The target is a cold shock DNA-binding protein and transcriptional regulator from Alphaproteobacteria, or possibly one domain of it: METIQDNNRQDENSLTGIVKWFNPGKGYGFIAPDQGGNDIFVHISAVQHAGLRKLNEGERVRFALQQREGRVAAIGIERLH

The starting binder is a nanobody (VHH), numbered sequentially along its chain: QVQLQESGGGLVQAGGSLRLSCTTSGRTSSILIVSWFRQAPGEEREFVGAIFLVVDITDYADSVKGRFTISRDNAKNTFYLQMNSLKTEDTAVYYCAALLVSARGPGDDYEYWGQGTQVTVSS

Predicted starting complex, target first:
Amino acid sequence: METIQDNNRQDENSLTGIVKWFNPGKGYGFIAPDQGGNDIFVHISAVQHAGLRKLNEGERVRFALQQREGRVAAIGIERLH
Amino acid sequence: QVQLQESGGGLVQAGGSLRLSCTTSGRTSSILIVSWFRQAPGEEREFVGAIFLVVDITDYADSVKGRFTISRDNAKNTFYLQMNSLKTEDTAVYYCAALLVSARGPGDDYEYWGQGTQVTVSS
Repeated sequence: METIQDNNRQDENSLTGIVKWFNPGKGYGFIAPDQGGNDIFVHISAVQHAGLRKLNEGERVRFALQQREGRVAAIGIERLH
Repeated sequence: QVQLQESGGGLVQAGGSLRLSCTTSGRTSSILIVSWFRQAPGEEREFVGAIFLVVDITDYADSVKGRFTISRDNAKNTFYLQMNSLKTEDTAVYYCAALLVSARGPGDDYEYWGQGTQVTVSS
């Protein structure tokens, strides 16, 4: 059984990572997850829902995964320091 | 390992309508974005619109917004471009393209393209 260490503020499905790139003109980008694996697609709608206009390359973020039809995207974006 | 085939192009009078189809096959579950582009003779390829599949959102170039609509039929693995209120400036070869999960950088990473279908709008 895998134990999830939660320090009171992270959702069980929360991930962290580094913004690999984001192009506001194209309306999407990718996040490199800290745990490794495939880059995670992020649409500008999730960025705008977080109250942001764009993401910057190299930023640290917290996010959750939205899954649909076997595809995943980042949602619930939170900029970290 | 994704193939795209456009169809539905043709000759139409200004003010008319036309629906293009983009049928996908192969590893279709890996597709993140399906986009339409167009290219007129002597011009660079121009973005027309996209559907973002995980989030189910469509986006359009300003030149076509309000006139063109992208939709899909999952049972047929087909995406449509409904073009209304056509203008002579819409004359072009229309391409569909797919972006897969393996994006490499901020540039244009559309790996798979159809062969194009001609749309000609006469006055």

The site centres on the target's strand residues Y28, F30, F41 and H43, which meet hydrophobic side chains from the binder's CDR loops. Nearby, target R71 hydrogen-bonds to the CDR1 backbone. All structures and outcomes here are computed rather than measured, and real binding may differ.

Each candidate makes substitutions in the incumbent, the best binder so far, and is compared with it.

## Candidate 1: L100T+R104K

In CDR3, L100 has no stable target contact and R104 grazes target W21. Is the L100T+R104K variant a stronger binder than the incumbent, or a weaker one?

Result: A stronger one, by prediction, and it becomes the incumbent. Neither new residue holds a contact, but binder L99 now rests on target F30, and binder D108 forms a salt bridge with target K26. The benefit may come from how the loop settles, and neither substitution can be credited alone.

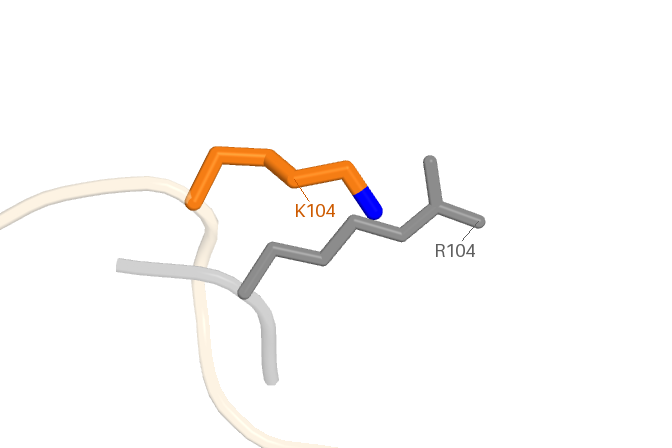
R104K has no target residue near enough to draw; close-ups show old side chains in gray, new ones in orange and target residues in blue. Only one of the repeated predictions is pictured each time, with dashes for its possible hydrogen bonds; the text follows the consensus of the predictions, so the two can differ.

## Candidate 2: L99E+V101K

In CDR3, L99 lies against target F30, which V101 only brushes. With L99E+V101K, would you call the binder stronger or weaker?

Result: Weaker, as modelled, so the incumbent stays. E99 leans on target Y28 and hydrogen-bonds to it, while K101 still brushes F30. Binder D108 loses its salt bridge, and binder S29 its backbone hydrogen bond to target R71. Charged side chains probably suit this aromatic surface less well than hydrophobic ones.

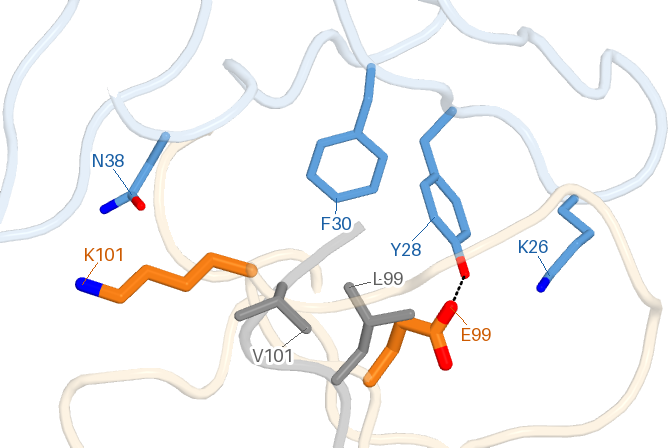
L99E+V101K is shown with target K26, Y28, F30 and N38.

## Candidate 3: T58L

T58 in CDR2 makes no lasting target contact. Would dropping T58L from the panel mean missing a better binder?

Result: No, predicted binding is about the same, and T58 stays. Leucine also finds no partner, so its extra hydrophobic surface presumably goes unused.

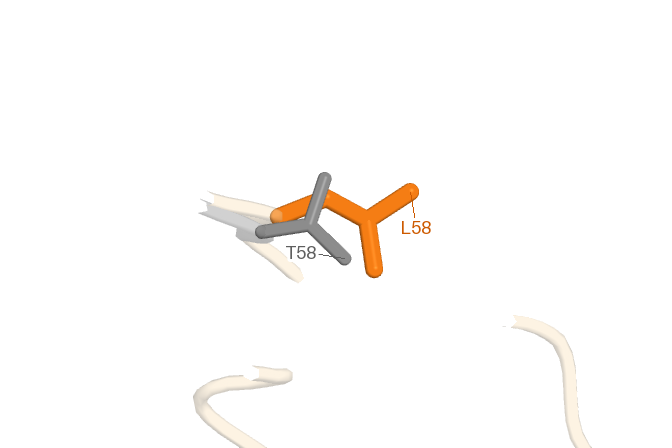
T58L is shown with no target residue in drawing range.

## Candidate 4: L32A

L32 in CDR1 nestles against target F30 and F41. Briefly, what does L32A do to binding?

Result: It greatly impairs predicted binding and is discarded. Alanine reaches F41 but not F30, and binder S29 loses its bond to target R71. A methyl group appears too small to cover these aromatic rings.

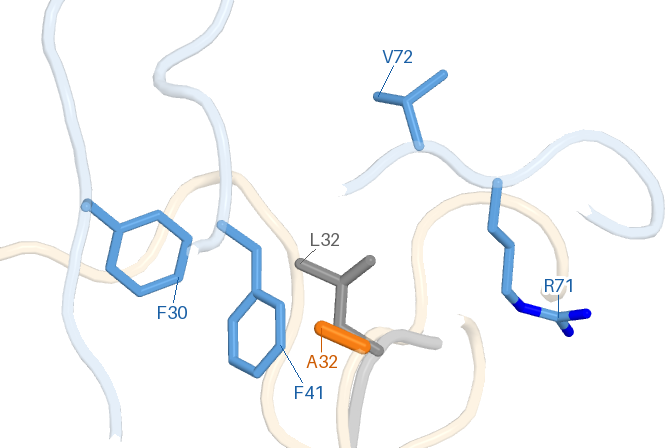
L32A is shown with target F30, F41, R71 and V72.

## Candidate 5: L32D+Y110M

Binder L32 spans target F30 and F41, while Y110 in CDR3 skims target Y28. How does binding shift, if at all, with L32D+Y110M?

Result: The prediction shifts sharply downward, and the incumbent holds. D32 retains only F41, M110 still skims Y28, and binder S29 again loses its bond. A short, charged side chain against aromatic rings is the likely problem, consistent with L32A, although Y110M may contribute.

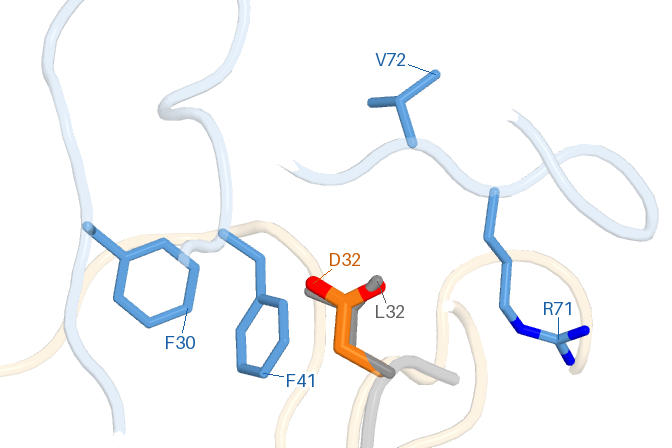
L32D is shown with target F30, F41, R71 and V72.

## Candidate 6: F52I

F52 in CDR2 sits against target Y28, F41 and H43. Which better describes the F52I variant, stronger or weaker than the incumbent?

Result: Weaker in the model, so F52 stays. Isoleucine keeps F41 and H43 but misses Y28. Binder V55 and I57 also lose target H43, and binder S29 loses its bond. The broad, flat ring may both fill this patch and position its neighbours.

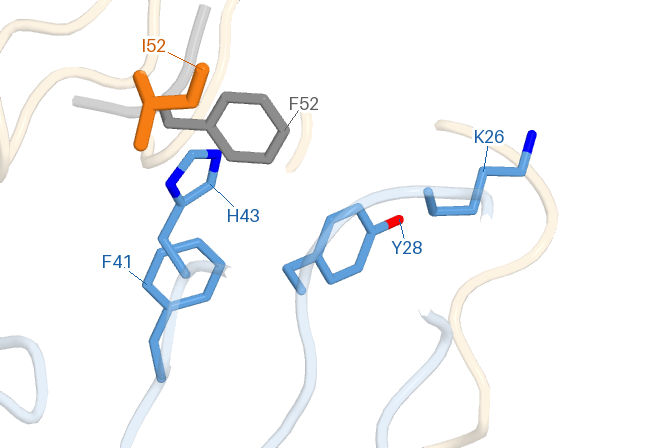
F52I is shown with target K26, Y28, F41 and H43.

## Candidate 7: V101N

V101 in CDR3 makes only glancing contact with target F30. If V101N is made, is the binder stronger or weaker?

Result: Stronger, by prediction, and V101N joins the incumbent. Asparagine meets F30 just as lightly, so its contacts do not explain the gain. A small polar residue may suit the loop's shape or exposure to water.

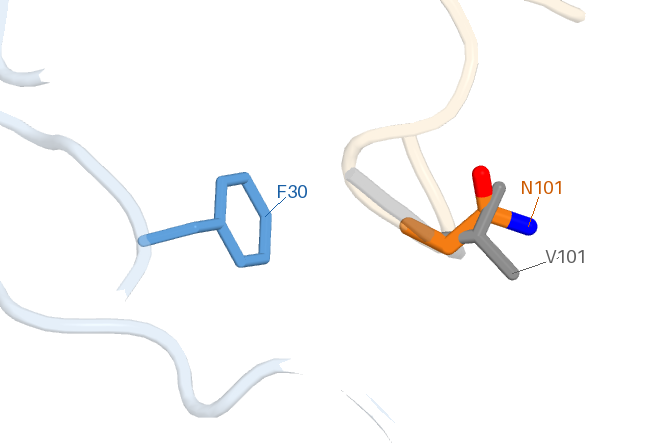
V101N is shown with target F30.

## Candidate 8: G105L

G105 in CDR3 grazes target W21. Would leaving out G105L mean missing a better binder?

Result: No, leave it out; predicted binding declines. Leucine still only grazes W21. Binder P106 loses a backbone hydrogen bond to target N23, and binder D56 stops resting against target R68, although binder V54 gains a backbone bond to that arginine. Glycine may permit a loop shape that leucine resists.

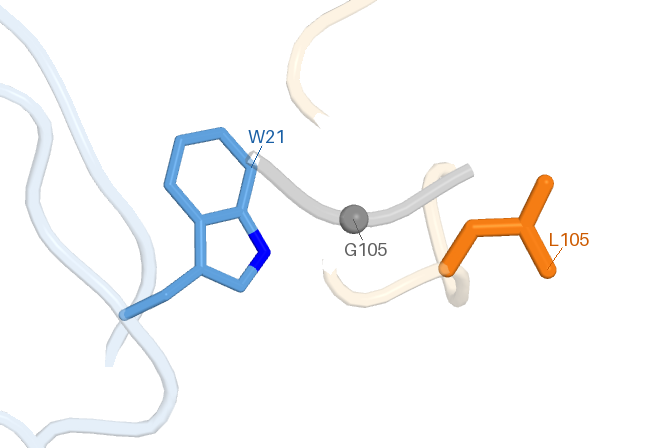
G105L is shown with target W21.

## Candidate 9: G105E

The incumbent retains G105, at the fringe of target W21. In brief, how does G105E affect binding?

Result: It impairs modelled binding and is not kept. Glutamate only brushes target K20 and W21. Binder P106 again loses target N23, and binder D108 trades its salt bridge with target K26 for a backbone hydrogen bond. With hydrophobic and charged replacements both faring worse, glycine's small size or flexibility probably matters.

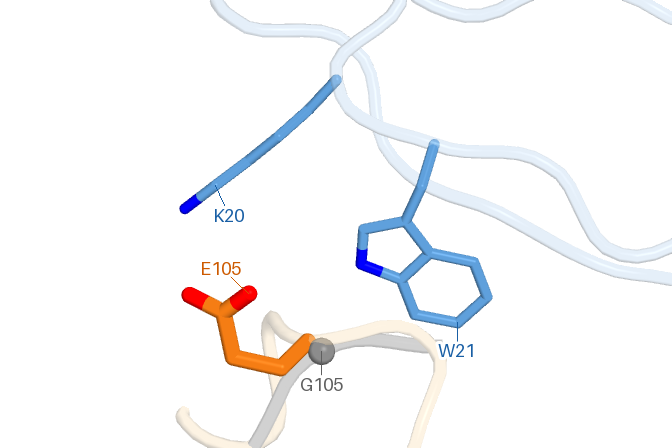
G105E is shown with target K20 and W21.

## Candidate 10: T28K

Binder T28 in CDR1 makes a backbone hydrogen bond to target R71. Can you tell how binding shifts, if at all, with T28K?

Result: Predicted binding hardly shifts, and T28 stays. Lysine keeps the same bond, presumably because a backbone contact depends little on the side chain.

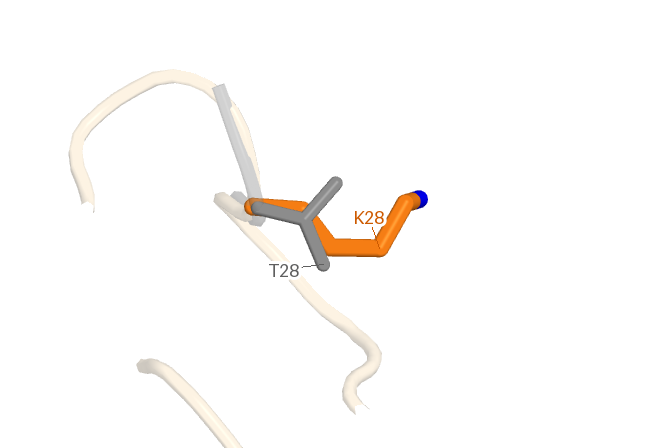
T28K is shown with no target residue close enough to include.

## Candidate 11: I31L+D56F

I31 in CDR1 bonds through its backbone to target R71. D56 in CDR2 lies against target R68 and forms a salt bridge with it. Is I31L+D56F better described as a stronger or a weaker binder?

Result: A weaker one, as computed, and the incumbent remains. L31 preserves the backbone bond, while F56 touches R68 but cannot pair with its charge. Binder D108 also loses its bridge to target K26. Lost charge pairing is a plausible cause, though D56F is not tested alone.

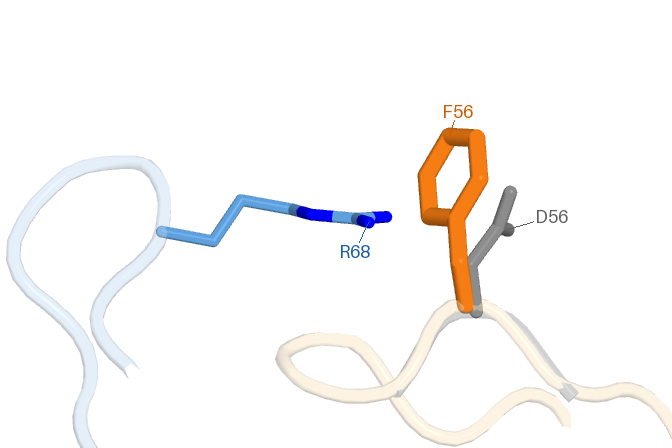
D56F is shown with target R68.

## Candidate 12: I31Y+F52H

Binder I31 offers its backbone to target R71, and binder F52 covers target Y28, F41 and H43. Would you call I31Y+F52H stronger or weaker?

Result: Much weaker, by prediction, and it is discarded. Y31 keeps the backbone bond, but H52 retains only H43, and binder S29, I57 and P106 lose contacts. New polar contacts, including those from binder D109 to target K26 and Y28, do not compensate. The smaller, more polar histidine probably fits the aromatic patch poorly, though I31Y may share responsibility.

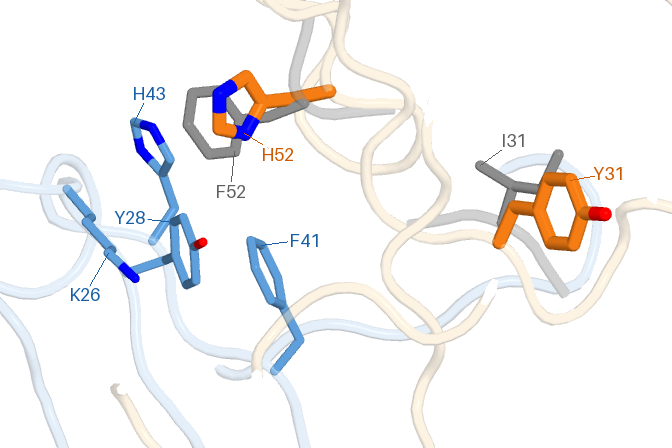
I31Y+F52H is shown with target K26, Y28, F41 and H43.

## Candidate 13: L32V+I33Y

In CDR1, L32 meets target F30 and F41, and I33 meets target Y28 and F41. If L32V+I33Y is dropped, is a better binder missed?

Result: No, drop it; expected binding falls steeply. V32 loses F30, while Y33 keeps the old partners. The binder moves on the target and gains CDR3 contacts, but its F52 leaves target Y28 and its V55 leaves target H43. Shortening one side chain while enlarging the next may spoil the central fit.

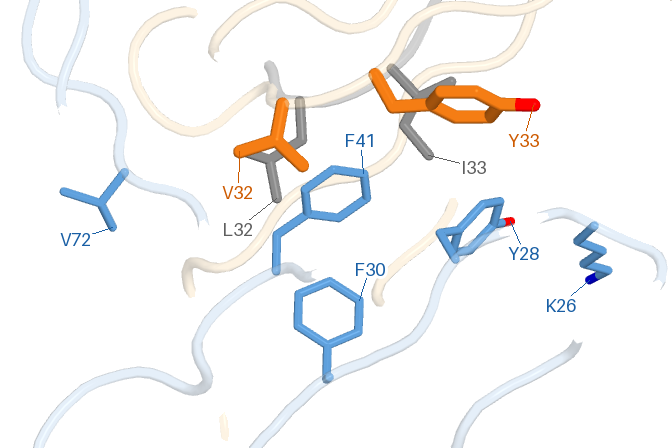
L32V+I33Y is shown with target K26, Y28, F30, F41 and V72.

## Candidate 14: I31E+I57L

Binder I31 has its backbone bond to target R71, and I57 in CDR2 rests on target H43. Briefly, what does I31E+I57L do to binding?

Result: It impairs computed binding, so the incumbent stands. E31 keeps the bond and adds a salt bridge with R71, but L57 only skims target H43 and S45, and binder P106 loses target N23. Looser packing may outweigh the new charge pair, although the substitutions cannot be judged separately.

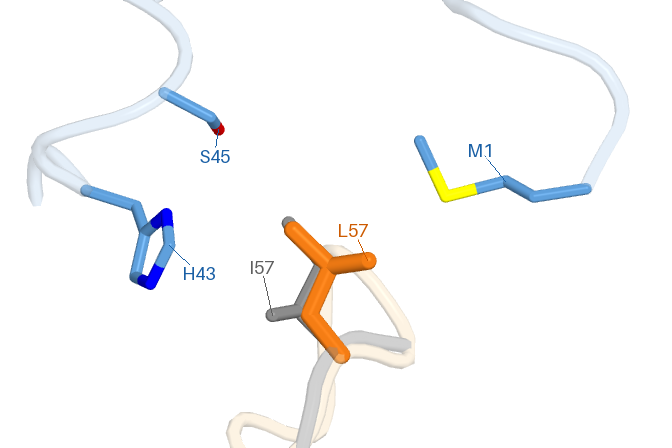
I57L is shown with target M1, H43 and S45.

## Candidate 15: S29N

S29 in CDR1 makes a backbone hydrogen bond to target R71. Which way, if any, does S29N shift binding?

Result: There is no clear predicted shift, and S29 stays. Asparagine merely grazes R71, and binder D56 loses its packing against target R68. The S29 bond therefore seems dispensable, and its loss alone is unlikely to explain the earlier declines.

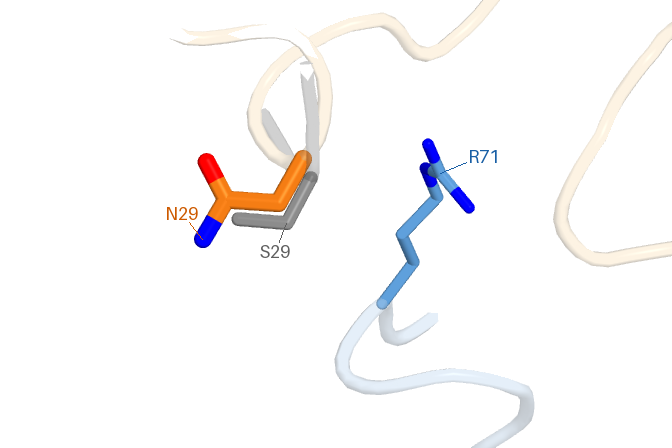
S29N is shown with target R71.

## Candidate 16: E111Q

E111 in CDR3 has no persistent target contact. Is the E111Q variant a stronger binder than the incumbent, or a weaker one?

Result: A stronger one, as modelled, and it becomes the incumbent. Glutamine holds no contact either, but binder D109 replaces D108 in the salt bridge with target K26 and hydrogen-bonds to target Y28. Removing a nearby negative charge may let this acidic stretch rearrange.

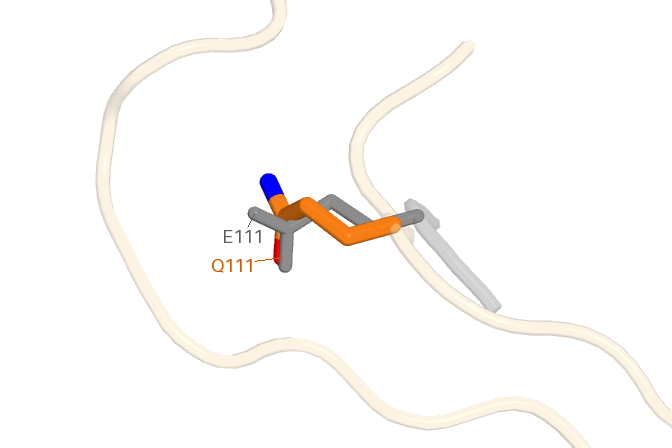
E111Q is shown with no target residue near enough to draw.

## The final design and what the target favors

The best design overall carries L100T+V101N+R104K+E111Q: QVQLQESGGGLVQAGGSLRLSCTTSGRTSSILIVSWFRQAPGEEREFVGAIFLVVDITDYADSVKGRFTISRDNAKNTFYLQMNSLKTEDTAVYYCAALTNSAKGPGDDYQYWGQGTQVTVSS

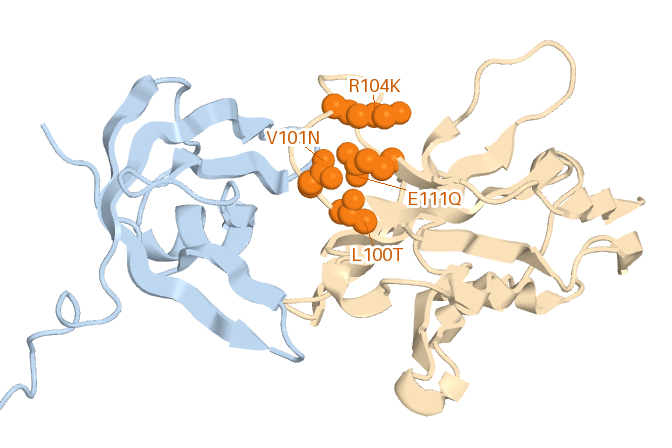
The final complex shows the target in pale blue and the binder in pale orange, with side chains that differ from the start as orange spheres.

This design is predicted to bind far better than the start, with a confidently modelled interface. Its substitutions all lie in CDR3 and make little direct contact, so they probably act through their neighbours.

The predictions favor a closely fitted hydrophobic cover over target Y28, F30, F41 and H43. The clearest needs in the binder are leucine at 32 and phenylalanine at 52. Binder I33, I57 and L99 also look worth keeping, though each is changed only in a pair. Binder V54, against target Q66, R71, V72 and A73, extends the interface but is untested.

Around this core, the favored design presents its CDR1 backbone to target R71, D56 to target R68, S102 to target K20 and D39, and D109 to target K26 and Y28. In CDR3, the predictions prefer asparagine at 101, glycine at 105 and neutral glutamine at 111. They argue against shrinking or charging the hydrophobic core, replacing that glycine, or giving up close packing for an extra polar contact.